# Editing a nanobody against a winged helix regulator

The target was a bacterial winged helix family transcriptional regulator, possibly a single domain of it: MYLALKGNEKEEEEIIRIGDIEIIPSRYEVWAKGRQVVLTLKEYELLKFLATHPGRVFTREFLLSEIWGYDYYGGTRTVDVHVGRVRSKLDVENPVIRTVRGVGYMLEEV

The starting binder was a nanobody of 113 residues: DVQLVESGGGLVQPGGSLRLSCAASESISSIIGLAWYRQGPGEQRELVAVIITPSNIYYADSVKGRFTISRDNAKNMVYLLMSNLRPEDTAVYYCNRVDGDPWGQGTQVTVSS

Backbone model:
Amino acid sequence: MYLALKGNEKEEEEIIRIGDIEIIPSRYEVWAKGRQVVLTLKEYELLKFLATHPGRVFTREFLLSEIWGYDYYGGTRTVDVHVGRVRSKLDVENPVIRTVRGVGYMLEEV
Amino acid sequence: DVQLVESGGGLVQPGGSLRLSCAASESISSIIGLAWYRQGPGEQRELVAVIITPSNIYYADSVKGRFTISRDNAKNMVYLLMSNLRPEDTAVYYCNRVDGDPWGQGTQVTVSS
């Protein structure tokens, strides 16, 4: 049956729910309180990485390497700028992307 | 692949003190940052403290002024000295490297009369 082919992607329906946001990896979508949040690819990748490791602190250097690659020559301020953009675009109080001063960032539910 | 093993937990009365230890299986002198986390009953794991160097330390607001993190690279040890303990400090405490994988068994701290 032709319609059965549309329902065969079971793994692409995974939804990551944390606080007031939902992340749908199969579609690169982020939703906050029913509103779709439009992120660039790197903003999306940064958010998804943090959201799949809630409560864990990561250094700016590690996040830069993980999201932009170990051969990326931009500075760690790239991470700071992207965190700021993600925070602003999500515009929710839960979850929080927390700045761990002198270290890096952590996403946690409150 | 450094293994970190927590110890030193126990039962203590409010206002008491306790020192947690974290023993590493290999040298920690190349590890950029070391941290203590905790998870209370029914709660999510939260960051307690991070040490990069003796002059670059982070504390969560809830423990600032009461807890002291330190590292002894020569002994491959990380410590958490906890003073003026409160019932809300009751949790399993975990040691991990910043950016690190996965959690050890932890050490239980129970603050109760």

The site centered on the target loop from Gly55 to Thr59, with helix residues Glu61 and Phe62 alongside. It extended over strand residues Arg98, Val100, Val103 and Met106, and loop residues Arg101, Gly102, Glu109 and Val110. The nanobody met this surface with its framework and its second and third binding loops, CDR2 and CDR3. Numbering runs sequentially along each chain and follows no antibody scheme.

All structures here were computed, so every effect on binding is a prediction, not a measurement. A script chose the replacements, and each variant was built on and compared with the incumbent, the best design so far. Replacements were kept only when a variant displaced it.

1. I52Y+D99S changed both loops. In CDR2, Ile52 grazed target Gly102 and Val103. In CDR3, Asp99 lay against target Phe58, Thr59 and Phe62, made a backbone-to-backbone hydrogen bond with Val57, and hydrogen-bonded to Thr59, including its backbone. The variant ranked worse and had no reliably modelled position on the target. Serine may have been too short to stand in for aspartate, or tyrosine too bulky.

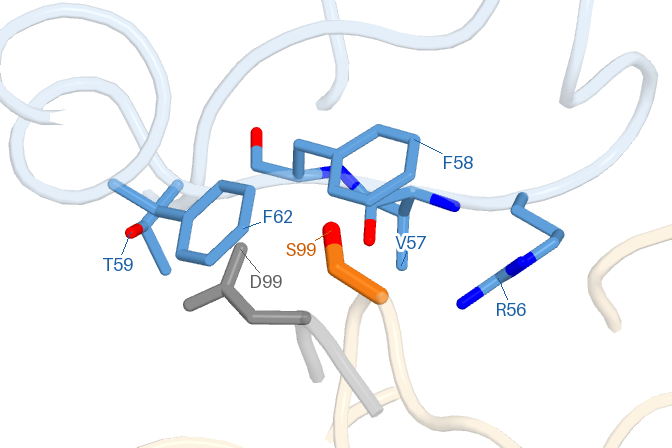
D99S overlaid on the earlier pose near target Val57, Thr59 and Phe62, with the old side chain gray, the new one orange and target residues blue. In every panel, a dashed line is a polar contact in that particular model; a bond that most other predictions lack is treated as absent in the text.

2. Y58F+V98M altered Tyr58 in CDR2, which rested on target Val100, and Val98 in CDR3, which touched target Val57 and Thr59. The pair came out behind in the prediction, with its placement uncertain. Phenylalanine lacks tyrosine's hydroxyl, while methionine is longer and more flexible than valine, and either difference could have mattered.

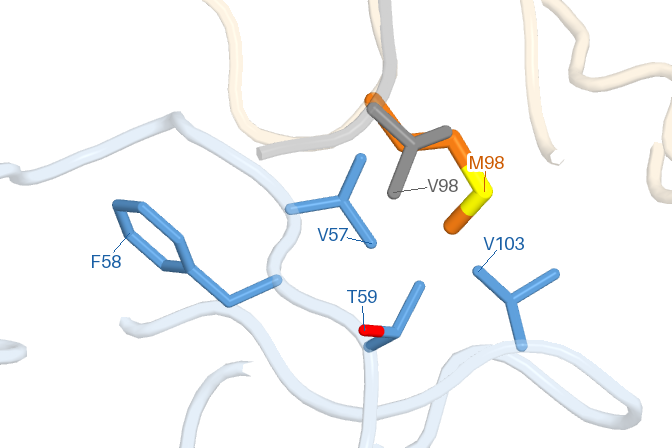
V98M laid onto the earlier pose, beside target Val57, Thr59 and Val103.

3. I52L swapped the binder's Ile52, in light contact with target Gly102 and Val103, for its isomer. This was predicted to be harmful, and no dependable arrangement emerged. Moving the side chain's branch point may have disturbed CDR2, but such faint contacts did not explain the result.

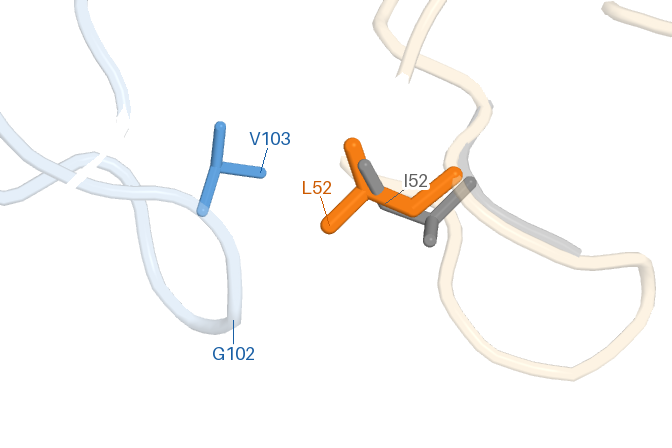
I52L on the earlier pose, with target Gly102 and Val103.

4. N56I+D99Y replaced the binder's Asn56, a CDR2 residue just brushing target Gly102, and Asp99, hydrogen-bonded to target Val57 and Thr59. The modelled interface deteriorated, leaving no trustworthy contacts. Both replacements made small polar side chains more hydrophobic, and the tyrosine ring may have crowded the target loop.

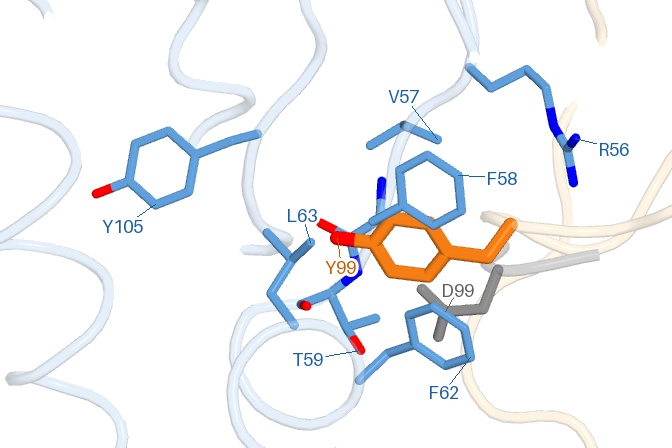
D99Y superimposed on the earlier pose, among target Phe58, Thr59, Phe62, Leu63 and Tyr105.

5. D99N turned the binder's Asp99, seated against target Phe58, Thr59 and Phe62, into its neutral amide. It ranked worse, and its binding geometry was unresolved. Asparagine has nearly the same size, which suggested that charge or hydrogen-bonding character mattered here, at least in the starting design.

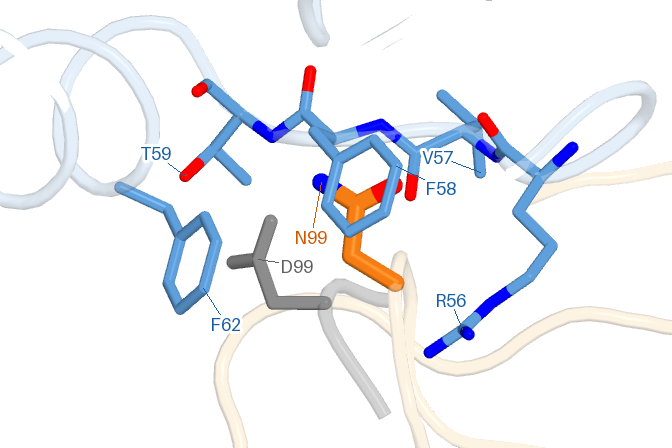
D99N placed on the earlier pose, with target Val57, Phe58, Thr59 and Phe62.

6. D99Y alone put an aromatic ring where the binder's Asp99 met target Thr59 and the nearby phenylalanines. It was predicted to diminish binding and gave no convincing complex. Tyrosine was therefore unfavorable even without N56I, plausibly because this spot suited a compact polar group despite its aromatic neighbors.

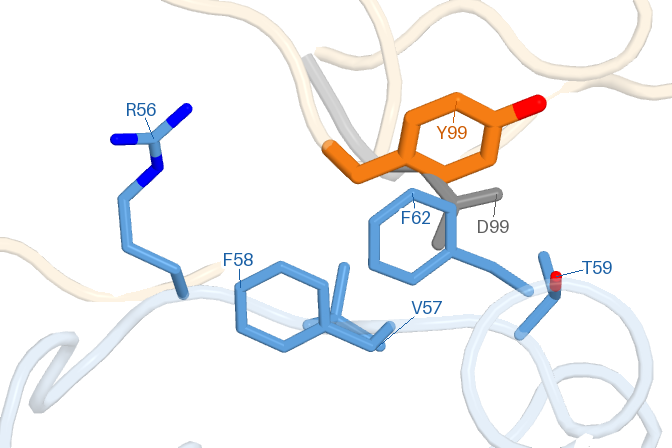
D99Y beside target Phe58, Thr59 and Phe62.

7. V98I+G100Q enlarged two CDR3 residues: Val98, lying against target Val57 and Thr59, and Gly100, whose backbone hydrogen-bonded to target Arg56. The prediction put this variant behind and could not settle its position. Isoleucine may have overfilled a snug contact, or glutamine may have restricted a bend that glycine allowed.

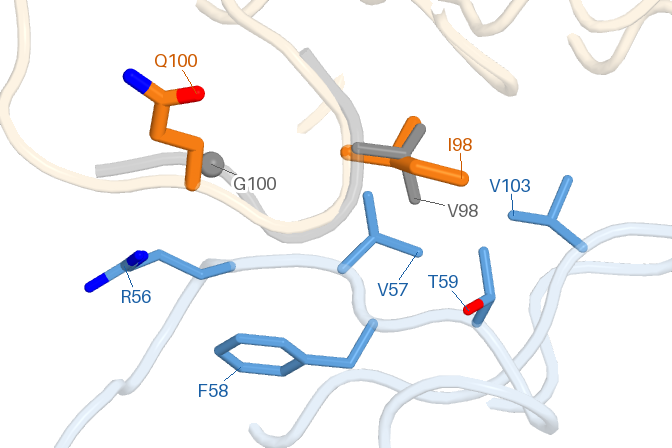
V98I+G100Q overlaid on the earlier pose, near target Arg56, Val57 and Thr59.

8. V98I+D99G changed adjacent binder residues that both touched target Val57 and Thr59, adding a carbon to one and removing the other's side chain. The combination ranked worse, with no clear placement. Glycine can still form backbone hydrogen bonds, so lost side-chain contacts or a looser loop were plausible causes, though V98I could have contributed.

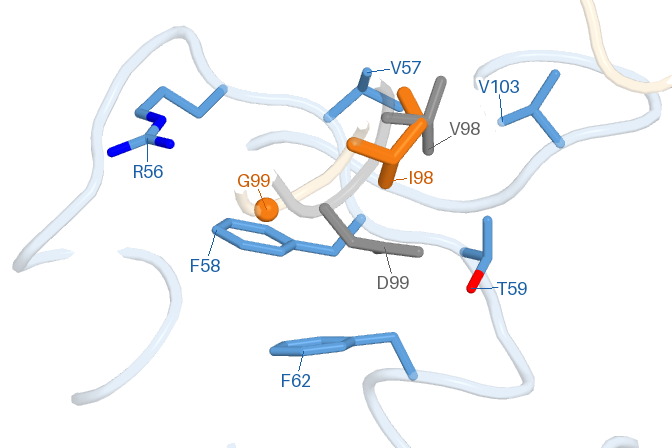
V98I+D99G with target Val57, Thr59, Phe62 and Val103.

9. D101Q neutralized Asp101 in CDR3, which formed a salt bridge with target Arg56. The replacement was predicted to be harmful, and glutamine's contacts could not be established. Losing the charge pair may have carried a cost that this longer side chain did nothing to offset, but the variant did not separate charge from size.

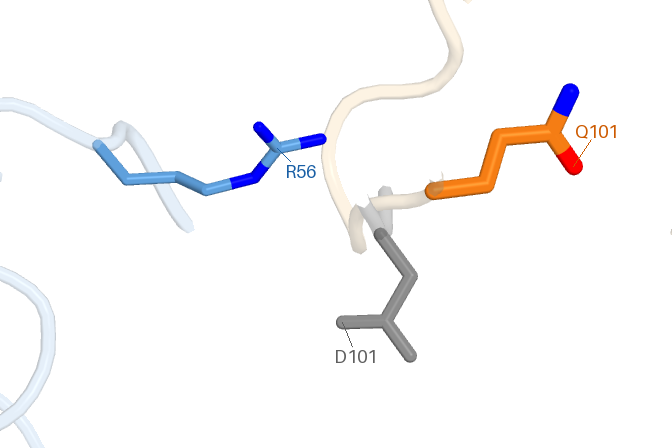
D101Q next to target Arg56.

10. V50A+G100H trimmed Val50 in CDR2, which leaned on target Val103, and added a ring at Gly100, the backbone partner of target Arg56. The variant came out behind in the prediction and lacked a well-defined complex. Either reduced hydrophobic contact or added bulk in CDR3 could have been responsible.

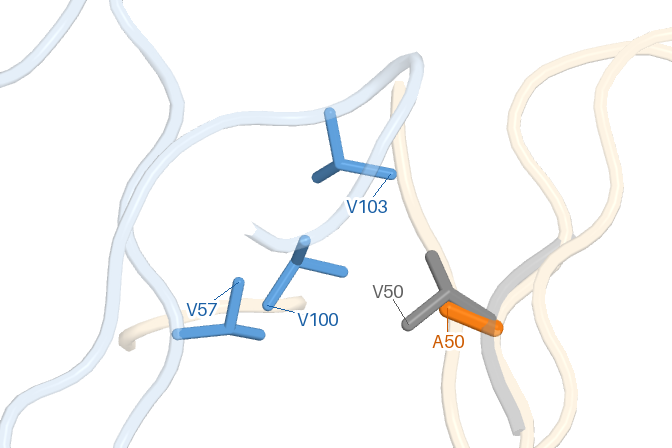
V50A on the earlier pose, facing target Val57, Val100 and Val103.

11. D99E+G100R lengthened the binder's Asp99, bonded to target Thr59, and replaced Gly100, bonded to target Arg56. The modelled interface deteriorated, and the new contacts remained unknown. Glutamate kept the charge but may have carried it too far out, while the added arginine may have been repelled by the target's own.

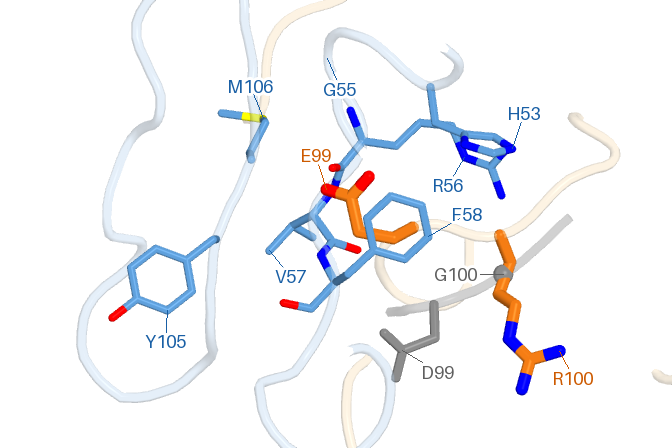
D99E+G100R laid onto the earlier pose, near target His53, Arg56, Phe58 and Tyr105.

12. I52H+D99E replaced the binder's Ile52, at the fringe of target Gly102 and Val103, and Asp99, set against target Phe58, Thr59 and Phe62. It ranked worse and could not be placed with confidence. Keeping an acid at position 99 was not enough in this pairing, although histidine's share of the loss was unknown.

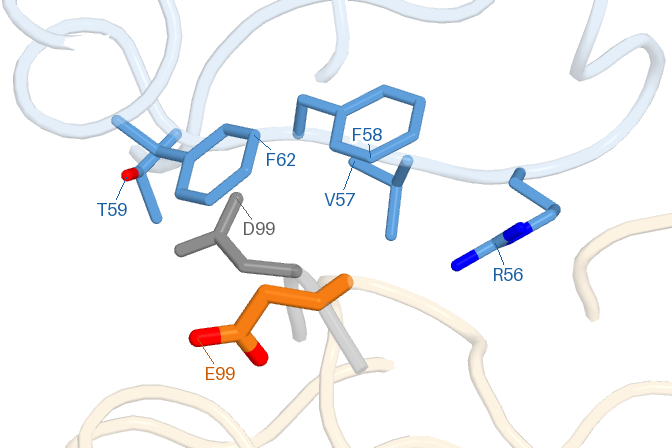
D99E superimposed on the earlier pose, with target Phe58, Thr59 and Phe62.

13. Y58Q+G100Q put glutamine in place of the binder's Tyr58, which covered target Val100, and Gly100, which hydrogen-bonded to target Arg56. The pair was predicted to diminish binding, with no reliable geometry to inspect. Removing a ring from a hydrophobic contact and restricting the CDR3 backbone were both reasonable explanations.

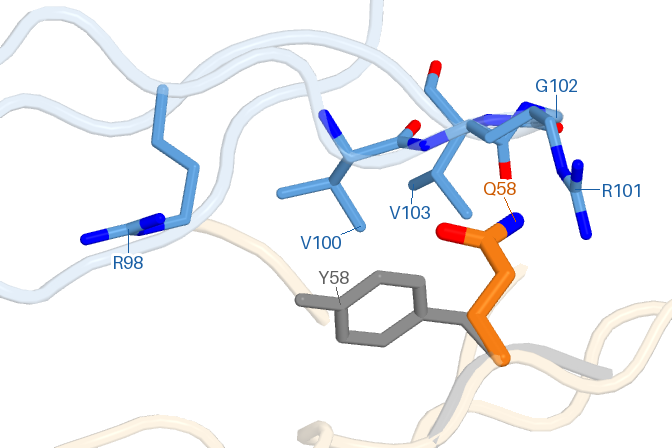
Y58Q on the earlier pose, alongside target Arg98, Val100 and Arg101.

14. N56R+D99N replaced the binder's Asn56, barely reaching target Gly102, and Asp99, bonded to target Val57 and Thr59. The variant came out ahead in the prediction and became the incumbent. The binder's new Arg56 hydrogen-bonded to the backbone of target Gly102, while Asn99 kept the bonds to Val57 and Thr59 and lay against Phe58 and Phe62. Elsewhere, binder Gln44 gained packing and a hydrogen bond with target Val110, and binder Tyr58 bonded to target Arg98. Since D99N alone had ranked worse, N56R made the difference in this background, probably through arginine's longer reach. It was never tried with Asp99.

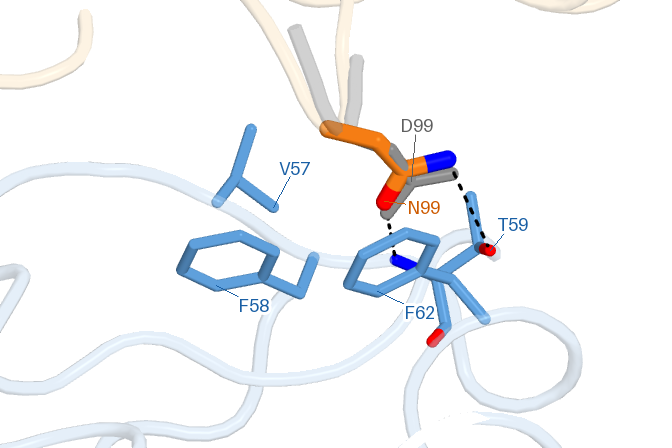
D99N among target Val57, Phe58, Thr59 and Phe62.

15. D101S shortened the binder's Asp101, which in the new incumbent only skimmed target Arg56. The modelled interface improved, and the replacement was carried forward with N56R+D99N. Ser101 hydrogen-bonded to target Arg56 through its backbone. With the original salt bridge already absent, the charge may have been dispensable, and a smaller side chain may have let the main chain approach.

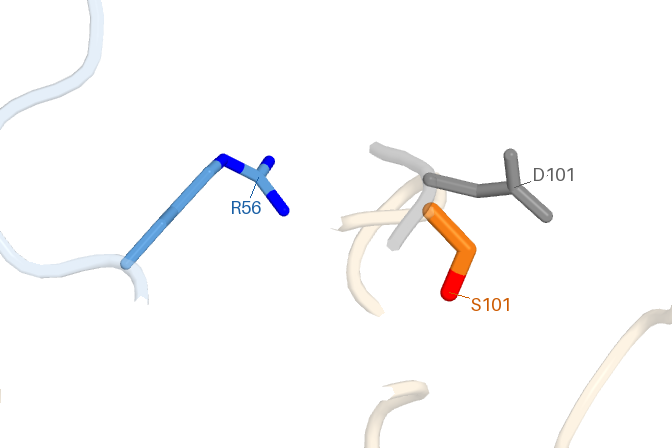
D101S beside target Arg56.

16. G100D added an acid at the binder's Gly100, by then in only slight contact with target Arg56. It ranked far worse and yielded no credible placement. Aspartate near arginine might seem attractive, but the loop probably needed glycine's small size or backbone freedom. That reading also fitted the paired variants carrying glutamine, histidine or arginine here.

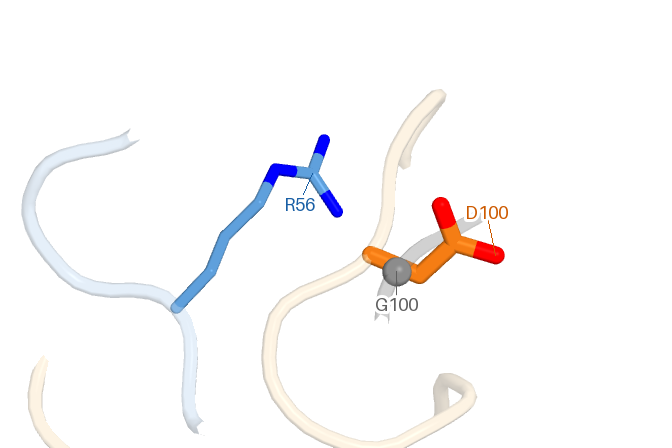
G100D overlaid on the earlier pose, near target Arg56.

17. R56N+N99G reverted the binder's Arg56, bonded to target Gly102, and removed the side chain of Asn99, which engaged target Phe58, Thr59 and Phe62. The variant fell far behind in the prediction, its position undetermined. It may have lost support in both loops at once, but the two effects could not be separated.

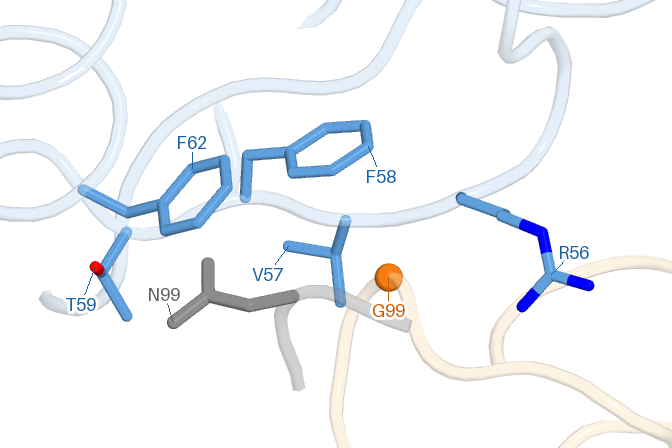
N99G placed on the earlier pose, with target Phe58, Thr59 and Phe62.

18. P54E+S101G changed Pro54 in CDR2, which had no consistent target contact, and Ser101 in CDR3, whose backbone bonded to target Arg56. Together they were predicted to boost binding, and both were kept. Glu54 likewise found no steady partner, and Gly101 retained the backbone bond. The contacts at these positions did not explain the gain; altered flexibility in either loop was one possibility.

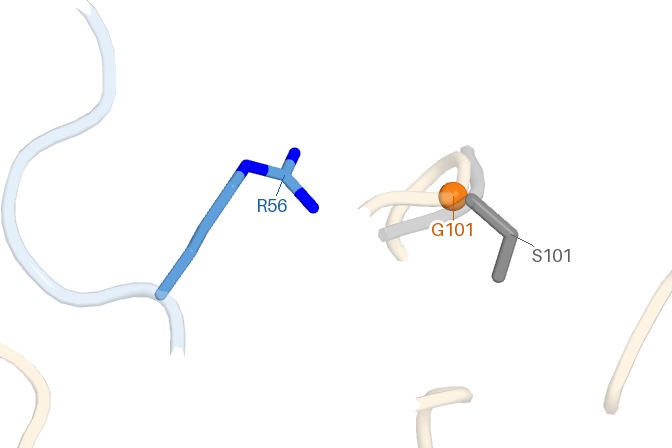
S101G next to target Arg56.

The best design overall was variant 18, which carried P54E+N56R+D99N+D101G relative to the start: DVQLVESGGGLVQPGGSLRLSCAASESISSIIGLAWYRQGPGEQRELVAVIITESRIYYADSVKGRFTISRDNAKNMVYLLMSNLRPEDTAVYYCNRVNGGPWGQGTQVTVSS

It ranked far better than the starting nanobody, and its interface was predicted with confidence. In this model, binder Arg56 formed a salt bridge with target Glu61 as well as its hydrogen bond to Gly102.

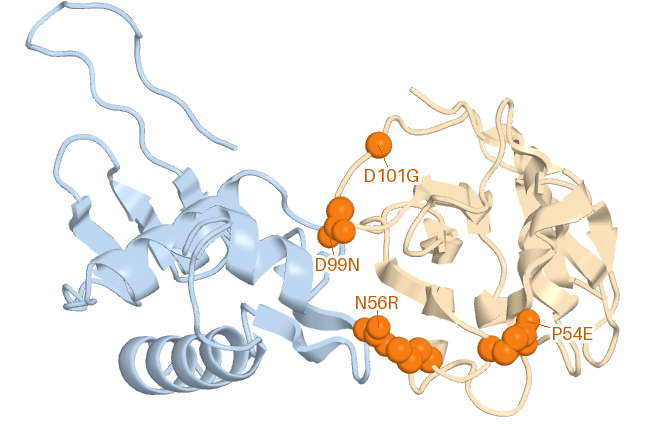
The whole final complex, with the target pale blue, the binder pale orange and side chains that differ from the start as orange spheres.

The predictions favored a binder whose CDR3 backbone fitted closely along the target loop from Arg56 to Thr59. Binder position 99 called for a compact polar side chain able to hydrogen-bond to target Thr59 beside Phe58 and Phe62: aspartate at the start, or asparagine when accompanied by N56R. Glycine was preferred at binder position 100. At 101, serine or glycine served in the later designs, where the backbone supplied the bond to target Arg56. In CDR2, the favored residue at 56 was arginine, long and positive enough to engage target Gly102 and Glu61.

Hydrophobic contacts supported these bonds. Binder Val50 and Ile52 met target Val103, Tyr58 met target Val100, and Val98 met target Val57 and Thr59. The framework, which was never varied, set Leu47 against target Val57, Val100 and Met106 and Trp103 against target Arg56, while its Tyr37 and Gln44 bonded to the target backbone at Val57 and Val110. Binder Lys64 remained close to the like-charged target Arg101, a possible weakness that went untested.

The clearest things to avoid, according to the predictions, were aspartate at binder position 100 and, in the starting background, tyrosine or asparagine at 99, leucine at 52 and glutamine at 101. Shrinking Val50, enlarging Val98, replacing Tyr58, and putting serine, glycine or glutamate at 99 also fared poorly, though that evidence came only from paired replacements.